User: The target is an OmpA family protein from Bacteroidota, possibly a single domain of it, and the binder is a nanobody.

Target sequence: MAKRIFESGSAAILPASVPELKKALLTLKNNVNMGMEIRGHTDDVGTEKYNLALSEARAKAVYDYLVSGGIEPSRLSYTGMGETQPIADNNTPEGRKQNRRTEFKVIAN

Starting nanobody: QVQLVESGGGLVQAGGSLRLSCAASGFSLSTGNQYWYRQAPGKEREWVAAILGSGSITEYADSVKGRFTISRDNAKNTVYLQMNSLKPEDTAVYYCYVLQIDEYWGQGTQVTVSA

A model of the two together, with the target as the first chain:
């Protein structure tokens, strides 16, 4: 059973993430006027500067996948949010896992 | 048809170096994400290195950081893994993995590091 989306401490995409990425790619292909922002997030382990860079690299990895799949770069943007937008308790392993996430935000039309 | 062919593996003494190659045909590597994975006998396949997008971002597993370097030559449509200061624990089959629309795996190339 797949356990995580990215390798630990890395922007390398796990094979288990491919189904989610393919769904995003198909959505963009089927909606030619849609723009999308890819937002990367971390838990609070590590420095804020490190987590900002890691989250941006993770968002970029997804962006690069979508571009390689044929999506025009002008339809996409990517942003690293670092640890600044938790959705769960960083004091628990389960909360940290939930905070380590990638969001896809529709930004046009 | 898409094809990934790894080469450059072999037997080497600890402290030695090898350079692995992964040549792609049927698509261009220049904008996608490429990875090296390895699998030792009886163990799960583990991530080793990544080169992302235009090649400006490279990442490494902690166990190989400072010793291994991933690179890409877009004119040759080939990804490389330069492996230095090899250790017996680096012994594994090394796989090229490319993620574009779908995932593609090479056949693997054996690296054996003797004490």
């Amino acid at each position: 059973m797949a356990k995580r989306i990215f390798e630990s401490g890395s922007a390398a995409i796990l094979p288990a993430s491919v189904p989610e990425l393919k769904k995003a790619l198909l959505t963009l292909k089927n909606n030619v006027n849609m723009g999308m922002e890819i937002r990367g997030h971390t838990d609070d382990v590590g420095t804020e500067k490190y987590n900002l860079a890691l989250s941006e690299a993770r968002a970029k990895a997804v962006y690069d996948y979508l571009v390689s799949g044929g999506i025009e770069p002008s339809r996409l943007s990517y942003t690293g949010m670092g640890e600044t937008q938790p959705i769960a308790d960083n004091n628990t392993p389960e909360g940290r896992k939930q905070n380590r996430r990638t969001e896809f935000k529709v930004i046009a039309n | 048809q898409v094809q990934l062919v790894e080469s450059g593996g072999g037997l080497v003494q600890a402290g030695g170096s090898l350079r692995l190659s992964c040549a792609a045909s049927g698509f261009s590597l220049s904008t996608g994400n490429q990875y090296w994975y390895r699998q030792a006998p009886g163990k799960e396949r583990e991530w080793v290195a990544a080169i992302l997008g235009s090649g400006s971002i490279t990442e490494y597993a902690d166990s190989v950081k400072g010793r291994f370097t991933i690179s890409r030559d877009n004119a040759k449509n080939t990804v490389y893994l330069q492996m230095n200061s090899l250790k017996p624990e680096d012994t594994a089959v090394y796989y090229c993995y490319v993620l574009q629309i779908d995932e593609y795996w090479g056949q693997g190339t054996q690296v054996t590091v003797s004490a």

Where is the site?

Advisor: It spans the target's loop from E7 to I13 and nearby helical residues, including P15, V18, K22 and Y65. Every structure and binding outcome here is computed, not measured. Numbering runs sequentially along each chain, without an antibody scheme.

User: Judge the A50→V mutant, in CDR2: does binding to the target drop?

Advisor: No, predicted binding holds about steady. Valine adds a little hydrophobic bulk, but neither the starting nanobody nor this mutant has a reliable placement on the target, so there are no contacts to compare. A50 stays.

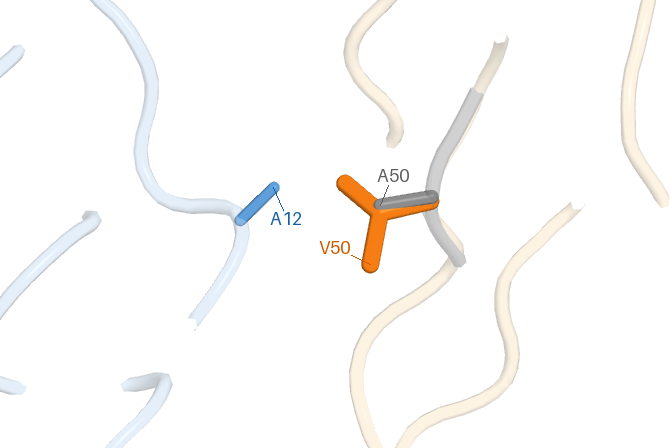
A50→V near target A12, with the old side chain gray, the new one orange and target residues blue. Only one of the repeated predictions is pictured each time, with dashes for its possible hydrogen bonds; the description keeps to bonds found in a majority of the models.

User: Would L52→R, also in CDR2, tighten or loosen the grip?

Advisor: Neither, the prediction suggests. A long, positively charged side chain in place of leucine leaves the docking just as uncertain, and L52 is kept.

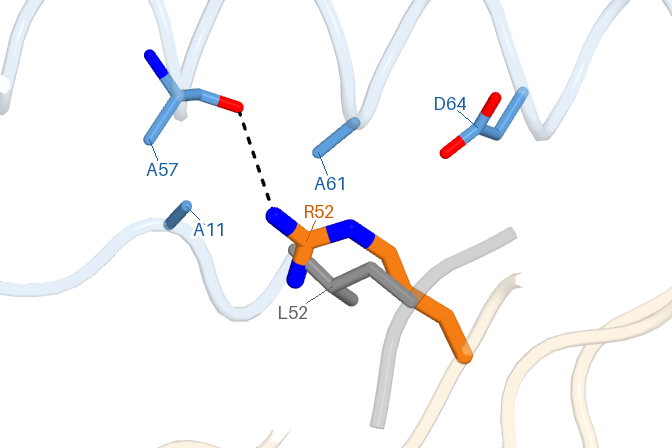
L52→R with target A11, A57, A61 and D64.

User: Is the L99→F mutant, in CDR3, a poorer binder than the best design so far?

Advisor: Yes, it is predicted to be poorer. Phenylalanine is hydrophobic like leucine but larger and flatter. Without a dependable pose for either design, contacts cannot explain the loss.

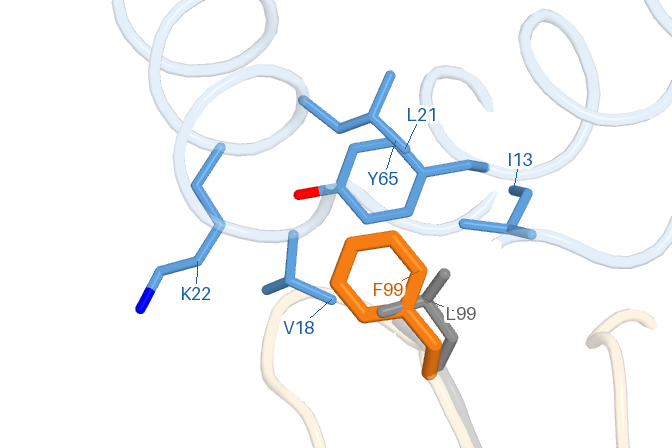
L99→F with target I13, V18, L21, K22 and Y65.

User: Characterise the effect of L99→Y on binding.

Advisor: Unfavourable: modelled binding suffers. The placement remains unsettled, though two aromatic replacements faring worse suggest that a ring suits this position poorly.

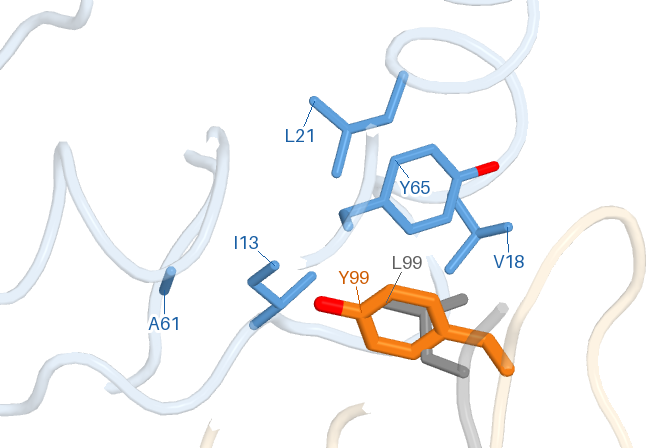
L99→Y with target I13, V18, L21, A61 and Y65.

User: Is Y97→Q, in CDR3, expected to enhance or reduce affinity?

Advisor: It is expected to reduce it. Glutamine trades a broad aromatic face for a flexible polar amide, but neither design docks clearly enough to show what is lost.

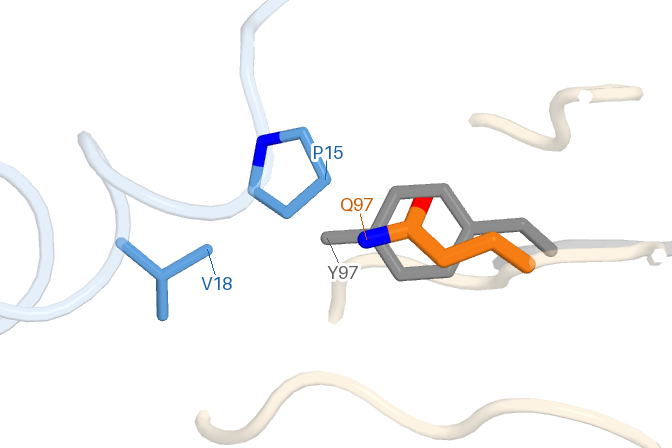
Y97→Q beside target P15 and V18.

User: Briefly: Y97→H and binding?

Advisor: It impairs predicted binding, again with no trustworthy contacts. Histidine's smaller, more polar ring apparently cannot stand in for tyrosine. The starting nanobody remains the best design so far.

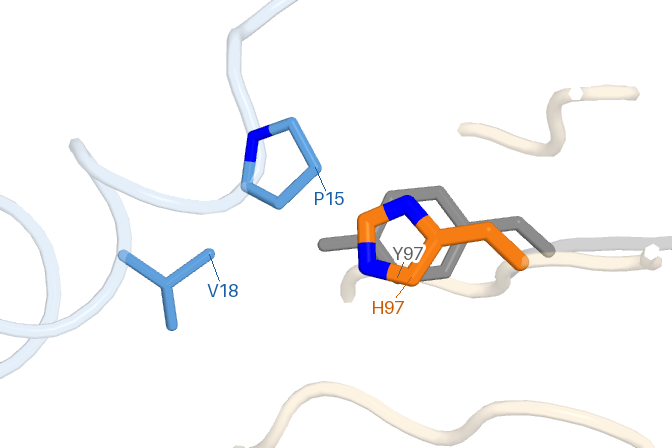
Y97→H beside target P15 and V18.

User: Judge the L52→K mutant: does binding drop?

Advisor: Yes, computed binding drops. Arginine is tolerated here, so positive charge alone seems an insufficient reason, and the unresolved docking offers no other.

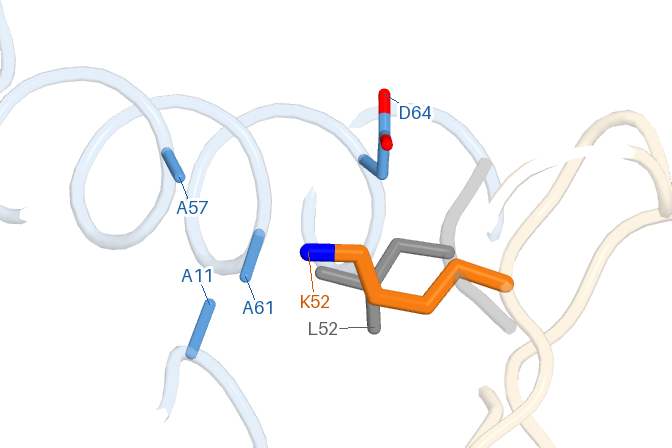
L52→K with target A11, A57, A61 and D64.

User: Would E59→Y, in CDR2, tighten or loosen the grip?

Advisor: Tighten it, according to the prediction. The nanobody now takes up a well-defined position, with its Y59 resting against target S10, A11 and A57. An aromatic ring probably covers these small residues better than glutamate, whose charge is costly to bury. This mutant becomes the best design so far.

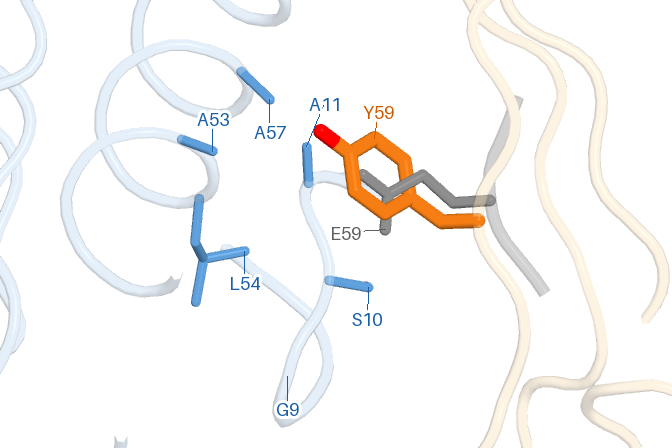
E59→Y with target G9, S10, A11, A53, L54 and A57.

User: Is the Y35→F mutant, in CDR1, a poorer binder than that design?

Advisor: Yes, a poorer one in the prediction. Binder Y35 lies against target A12 and hydrogen-bonds to the backbone of I13. Phenylalanine lacks only the hydroxyl, yet the docking becomes uncertain, which suggests that this bond helps anchor the nanobody.

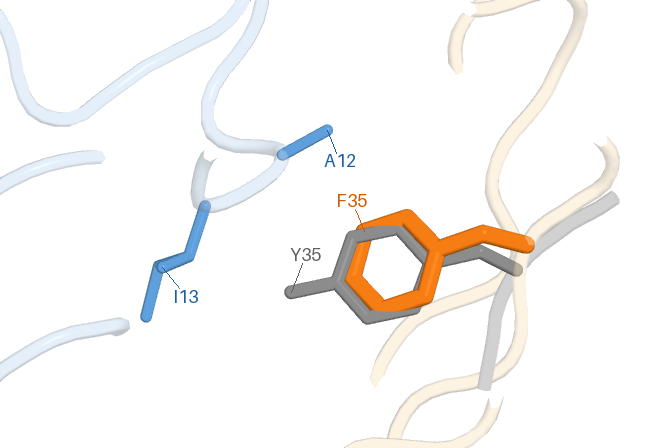
Y35→F beside target A12 and I13.

User: Characterise the effect of L52→F on binding.

Advisor: Unfavourable: predicted binding suffers. Binder L52 sits against target A11, whereas the mutant has no settled position. A rigid ring may fit poorly so close to the target's loop.

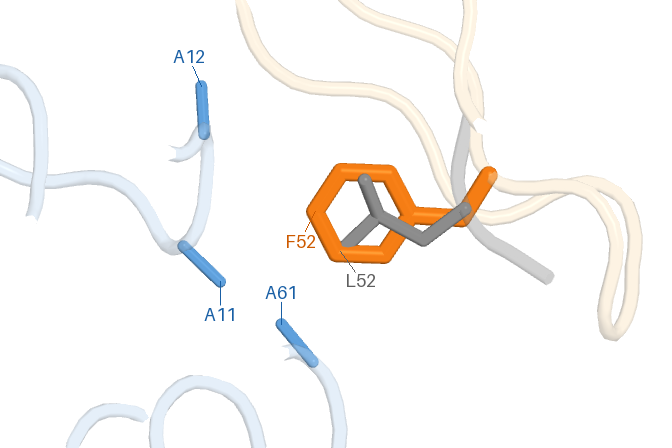
L52→F with target A11, A12 and A61.

User: With Y59 in place, is L99→Y expected to enhance or reduce affinity?

Advisor: It is expected to reduce it greatly. Binder L99 nestles among target I13, V18 and Y65, and with tyrosine the defined docking disappears. This hydrophobic patch probably accommodates neither the extra bulk nor the hydroxyl well.

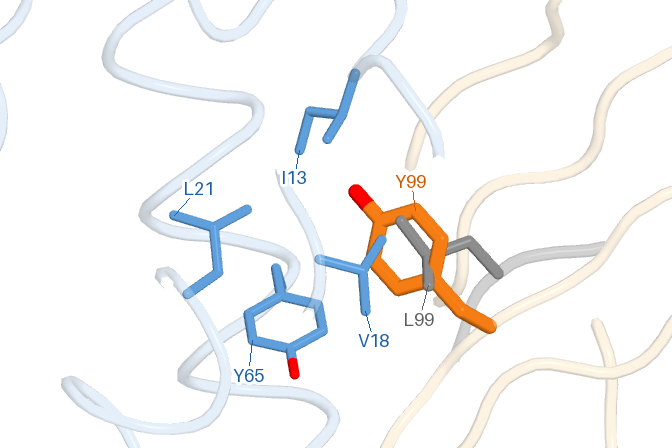
L99→Y with target I13, V18, L21 and Y65.

User: Briefly: Y35→W and binding?

Advisor: It severely impairs modelled binding. Tyrosine's contact with target A12 and its bond to the I13 backbone give way to an uncertain placement. Tryptophan can donate a hydrogen bond, but likely from the wrong spot, and its double ring needs more room.

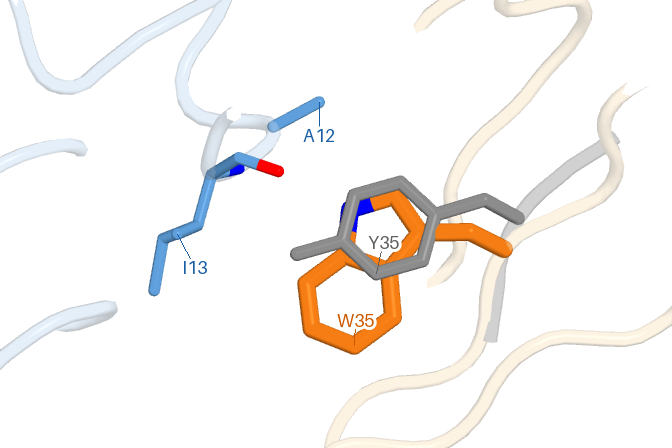
Y35→W beside target A12 and I13.

User: Judge the Q100→L mutant, in CDR3: does binding drop?

Advisor: No, predicted binding climbs. Binder Q100 only grazes target Y65 and S68, and leucine merely brushes Y65, so local contacts explain little. Elsewhere, binder E103 comes to rest on target P15 and V18, hinting that CDR3 shifts. L100 joins Y59 in the best design so far.

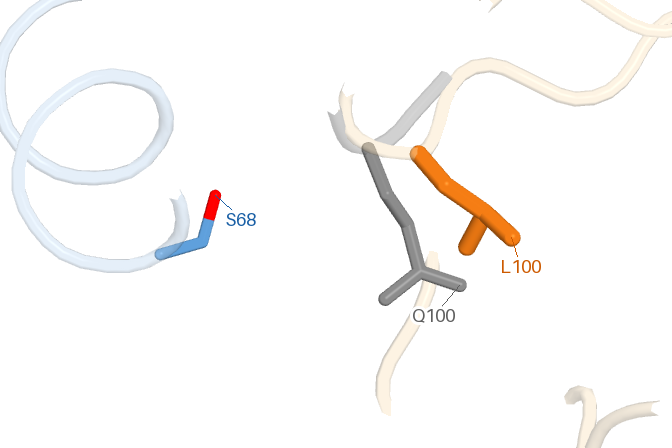
Q100→L near target S68.

User: Would L99→E tighten or loosen the grip?

Advisor: Loosen it sharply, the prediction indicates. Leucine's contacts with target I13, V18 and Y65 give way to unreliable docking, probably because a carboxylate is costly to bury there. L99 stays.

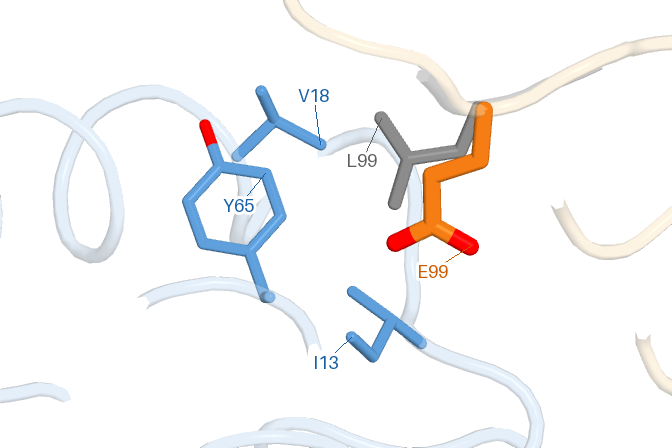
L99→E, laid onto the earlier design's pose, with target I13, V18 and Y65.

User: Is the E103→G mutant, also in CDR3, a poorer binder than the best design so far?

Advisor: No, it is predicted to be far better. Glutamate lies against target P15 and V18, while glycine makes no lasting contact. Binder Y35 gains packing against target I13, although binder W47 loses target A12 and binder L99 loses target Y65. Taking a charge off a hydrophobic surface may help, as may glycine's backbone freedom. G103 is carried forward alongside Y59 and L100.

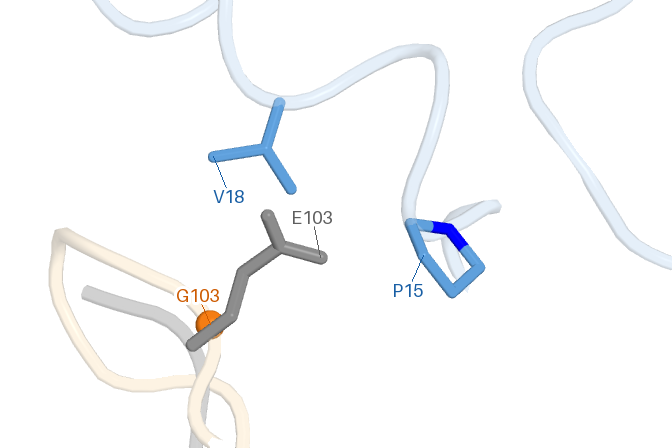
E103→G beside target P15 and V18.

User: Characterise the effect of Y59→L on binding.

Advisor: Very unfavourable: computed binding suffers badly. Tyrosine covers target S10 and A11, but leucine reaches only A11. Binder Y35 also loses its packing against target I13, and binder L52 leaves A11. New contacts from binder W47, I57 and L99 to target A12, K60 and Y65, respectively, do not compensate. The broad ring appears to help seat the nanobody along the loop.

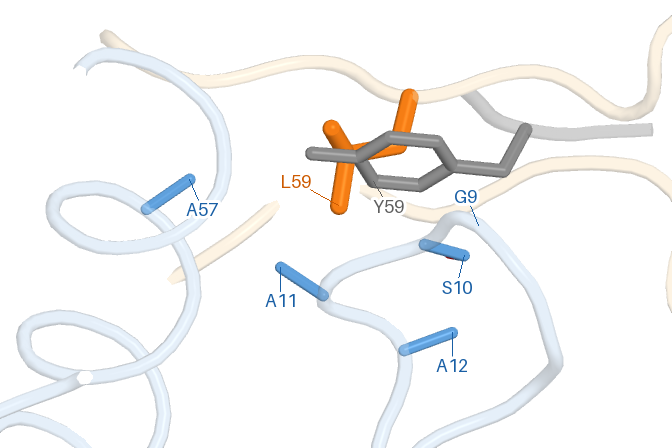
Y59→L with target G9, S10, A11, A12 and A57.

User: Is Y35→I expected to enhance or reduce affinity?

Advisor: It is expected to reduce it. Isoleucine still meets target A12 but gives up both the packing and the backbone hydrogen bond at I13, even as binder L99 regains target Y65. Tyrosine's reach and hydroxyl again seem to matter.

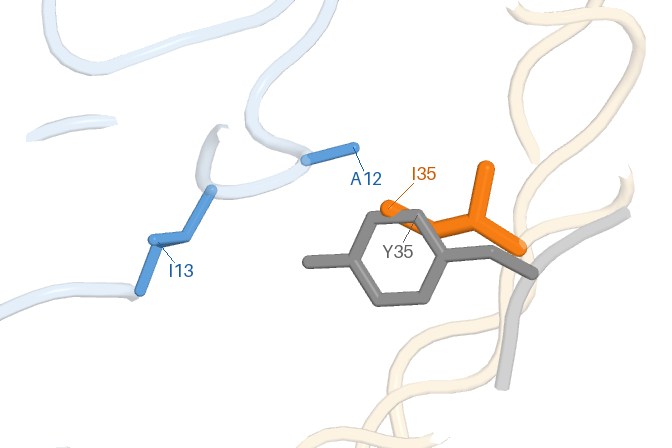
Y35→I beside target A12 and I13.

User: Briefly: L99→S and binding?

Advisor: It strongly impairs predicted binding. Leucine presses against target I13 and V18, whereas serine scarcely reaches V18. A small polar side chain probably leaves that hydrophobic patch unfilled.

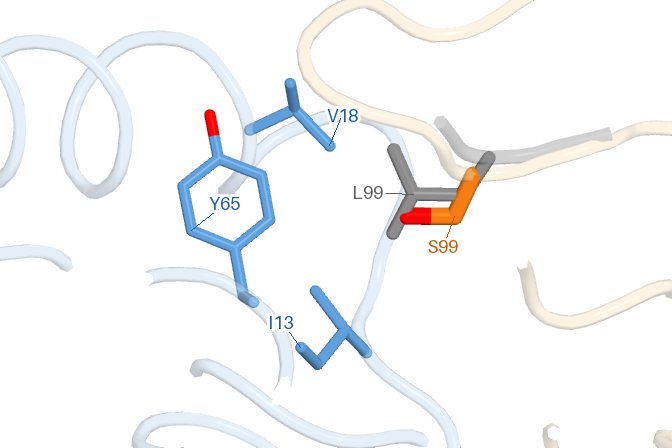
L99→S with target I13, V18 and Y65.

User: Which design is best overall?

Advisor: The one carrying E59→Y + Q100→L + E103→G. It is predicted to bind far better than the starting nanobody, with a confidently modelled interface.

Final sequence: QVQLVESGGGLVQAGGSLRLSCAASGFSLSTGNQYWYRQAPGKEREWVAAILGSGSITYYADSVKGRFTISRDNAKNTVYLQMNSLKPEDTAVYYCYVLLIDGYWGQGTQVTVSA

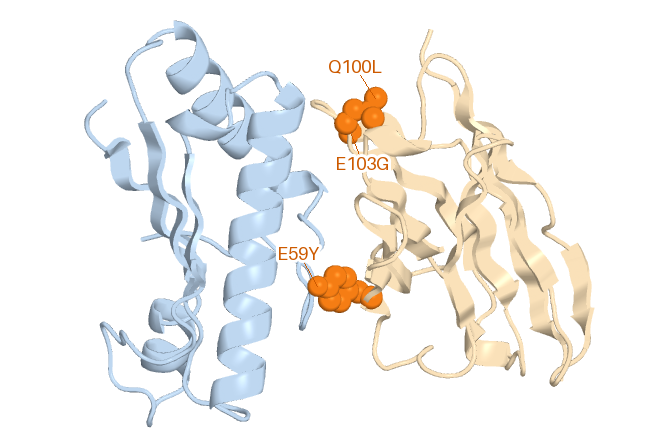
The whole final complex, with the target pale blue, the binder pale orange and the side chains that differ from the start as orange spheres.

User: What does this target want from a binder?

Advisor: Along the target's loop, the predictions favour tyrosine at binder position 59 to cover S10 and A11, leucine at 52 against A11, and tyrosine at 35 to meet A12 and I13 and bond to the I13 backbone. Target I13 and V18 are best served by leucine at binder position 99, and target P15 by tyrosine at 97.

Other modelled contacts are untested by replacement. In the framework, binder Y37 hydrogen-bonds to target E7 and touches P15, binder W47 meets target E7 and S10, and binder W105 rests on P15. In CDR3, binder I101 lies against target K22, L25 and G69 and bonds through its backbone to Y65, while binder D102 forms a salt bridge with target K22.

The predictions also favour leucine over glutamine at binder position 100 and glycine over glutamate at 103, though neither makes much direct contact. They disfavour aromatic, acidic or small polar side chains at 99, lysine or phenylalanine at 52, and every tested departure from tyrosine at 35, 59 and 97.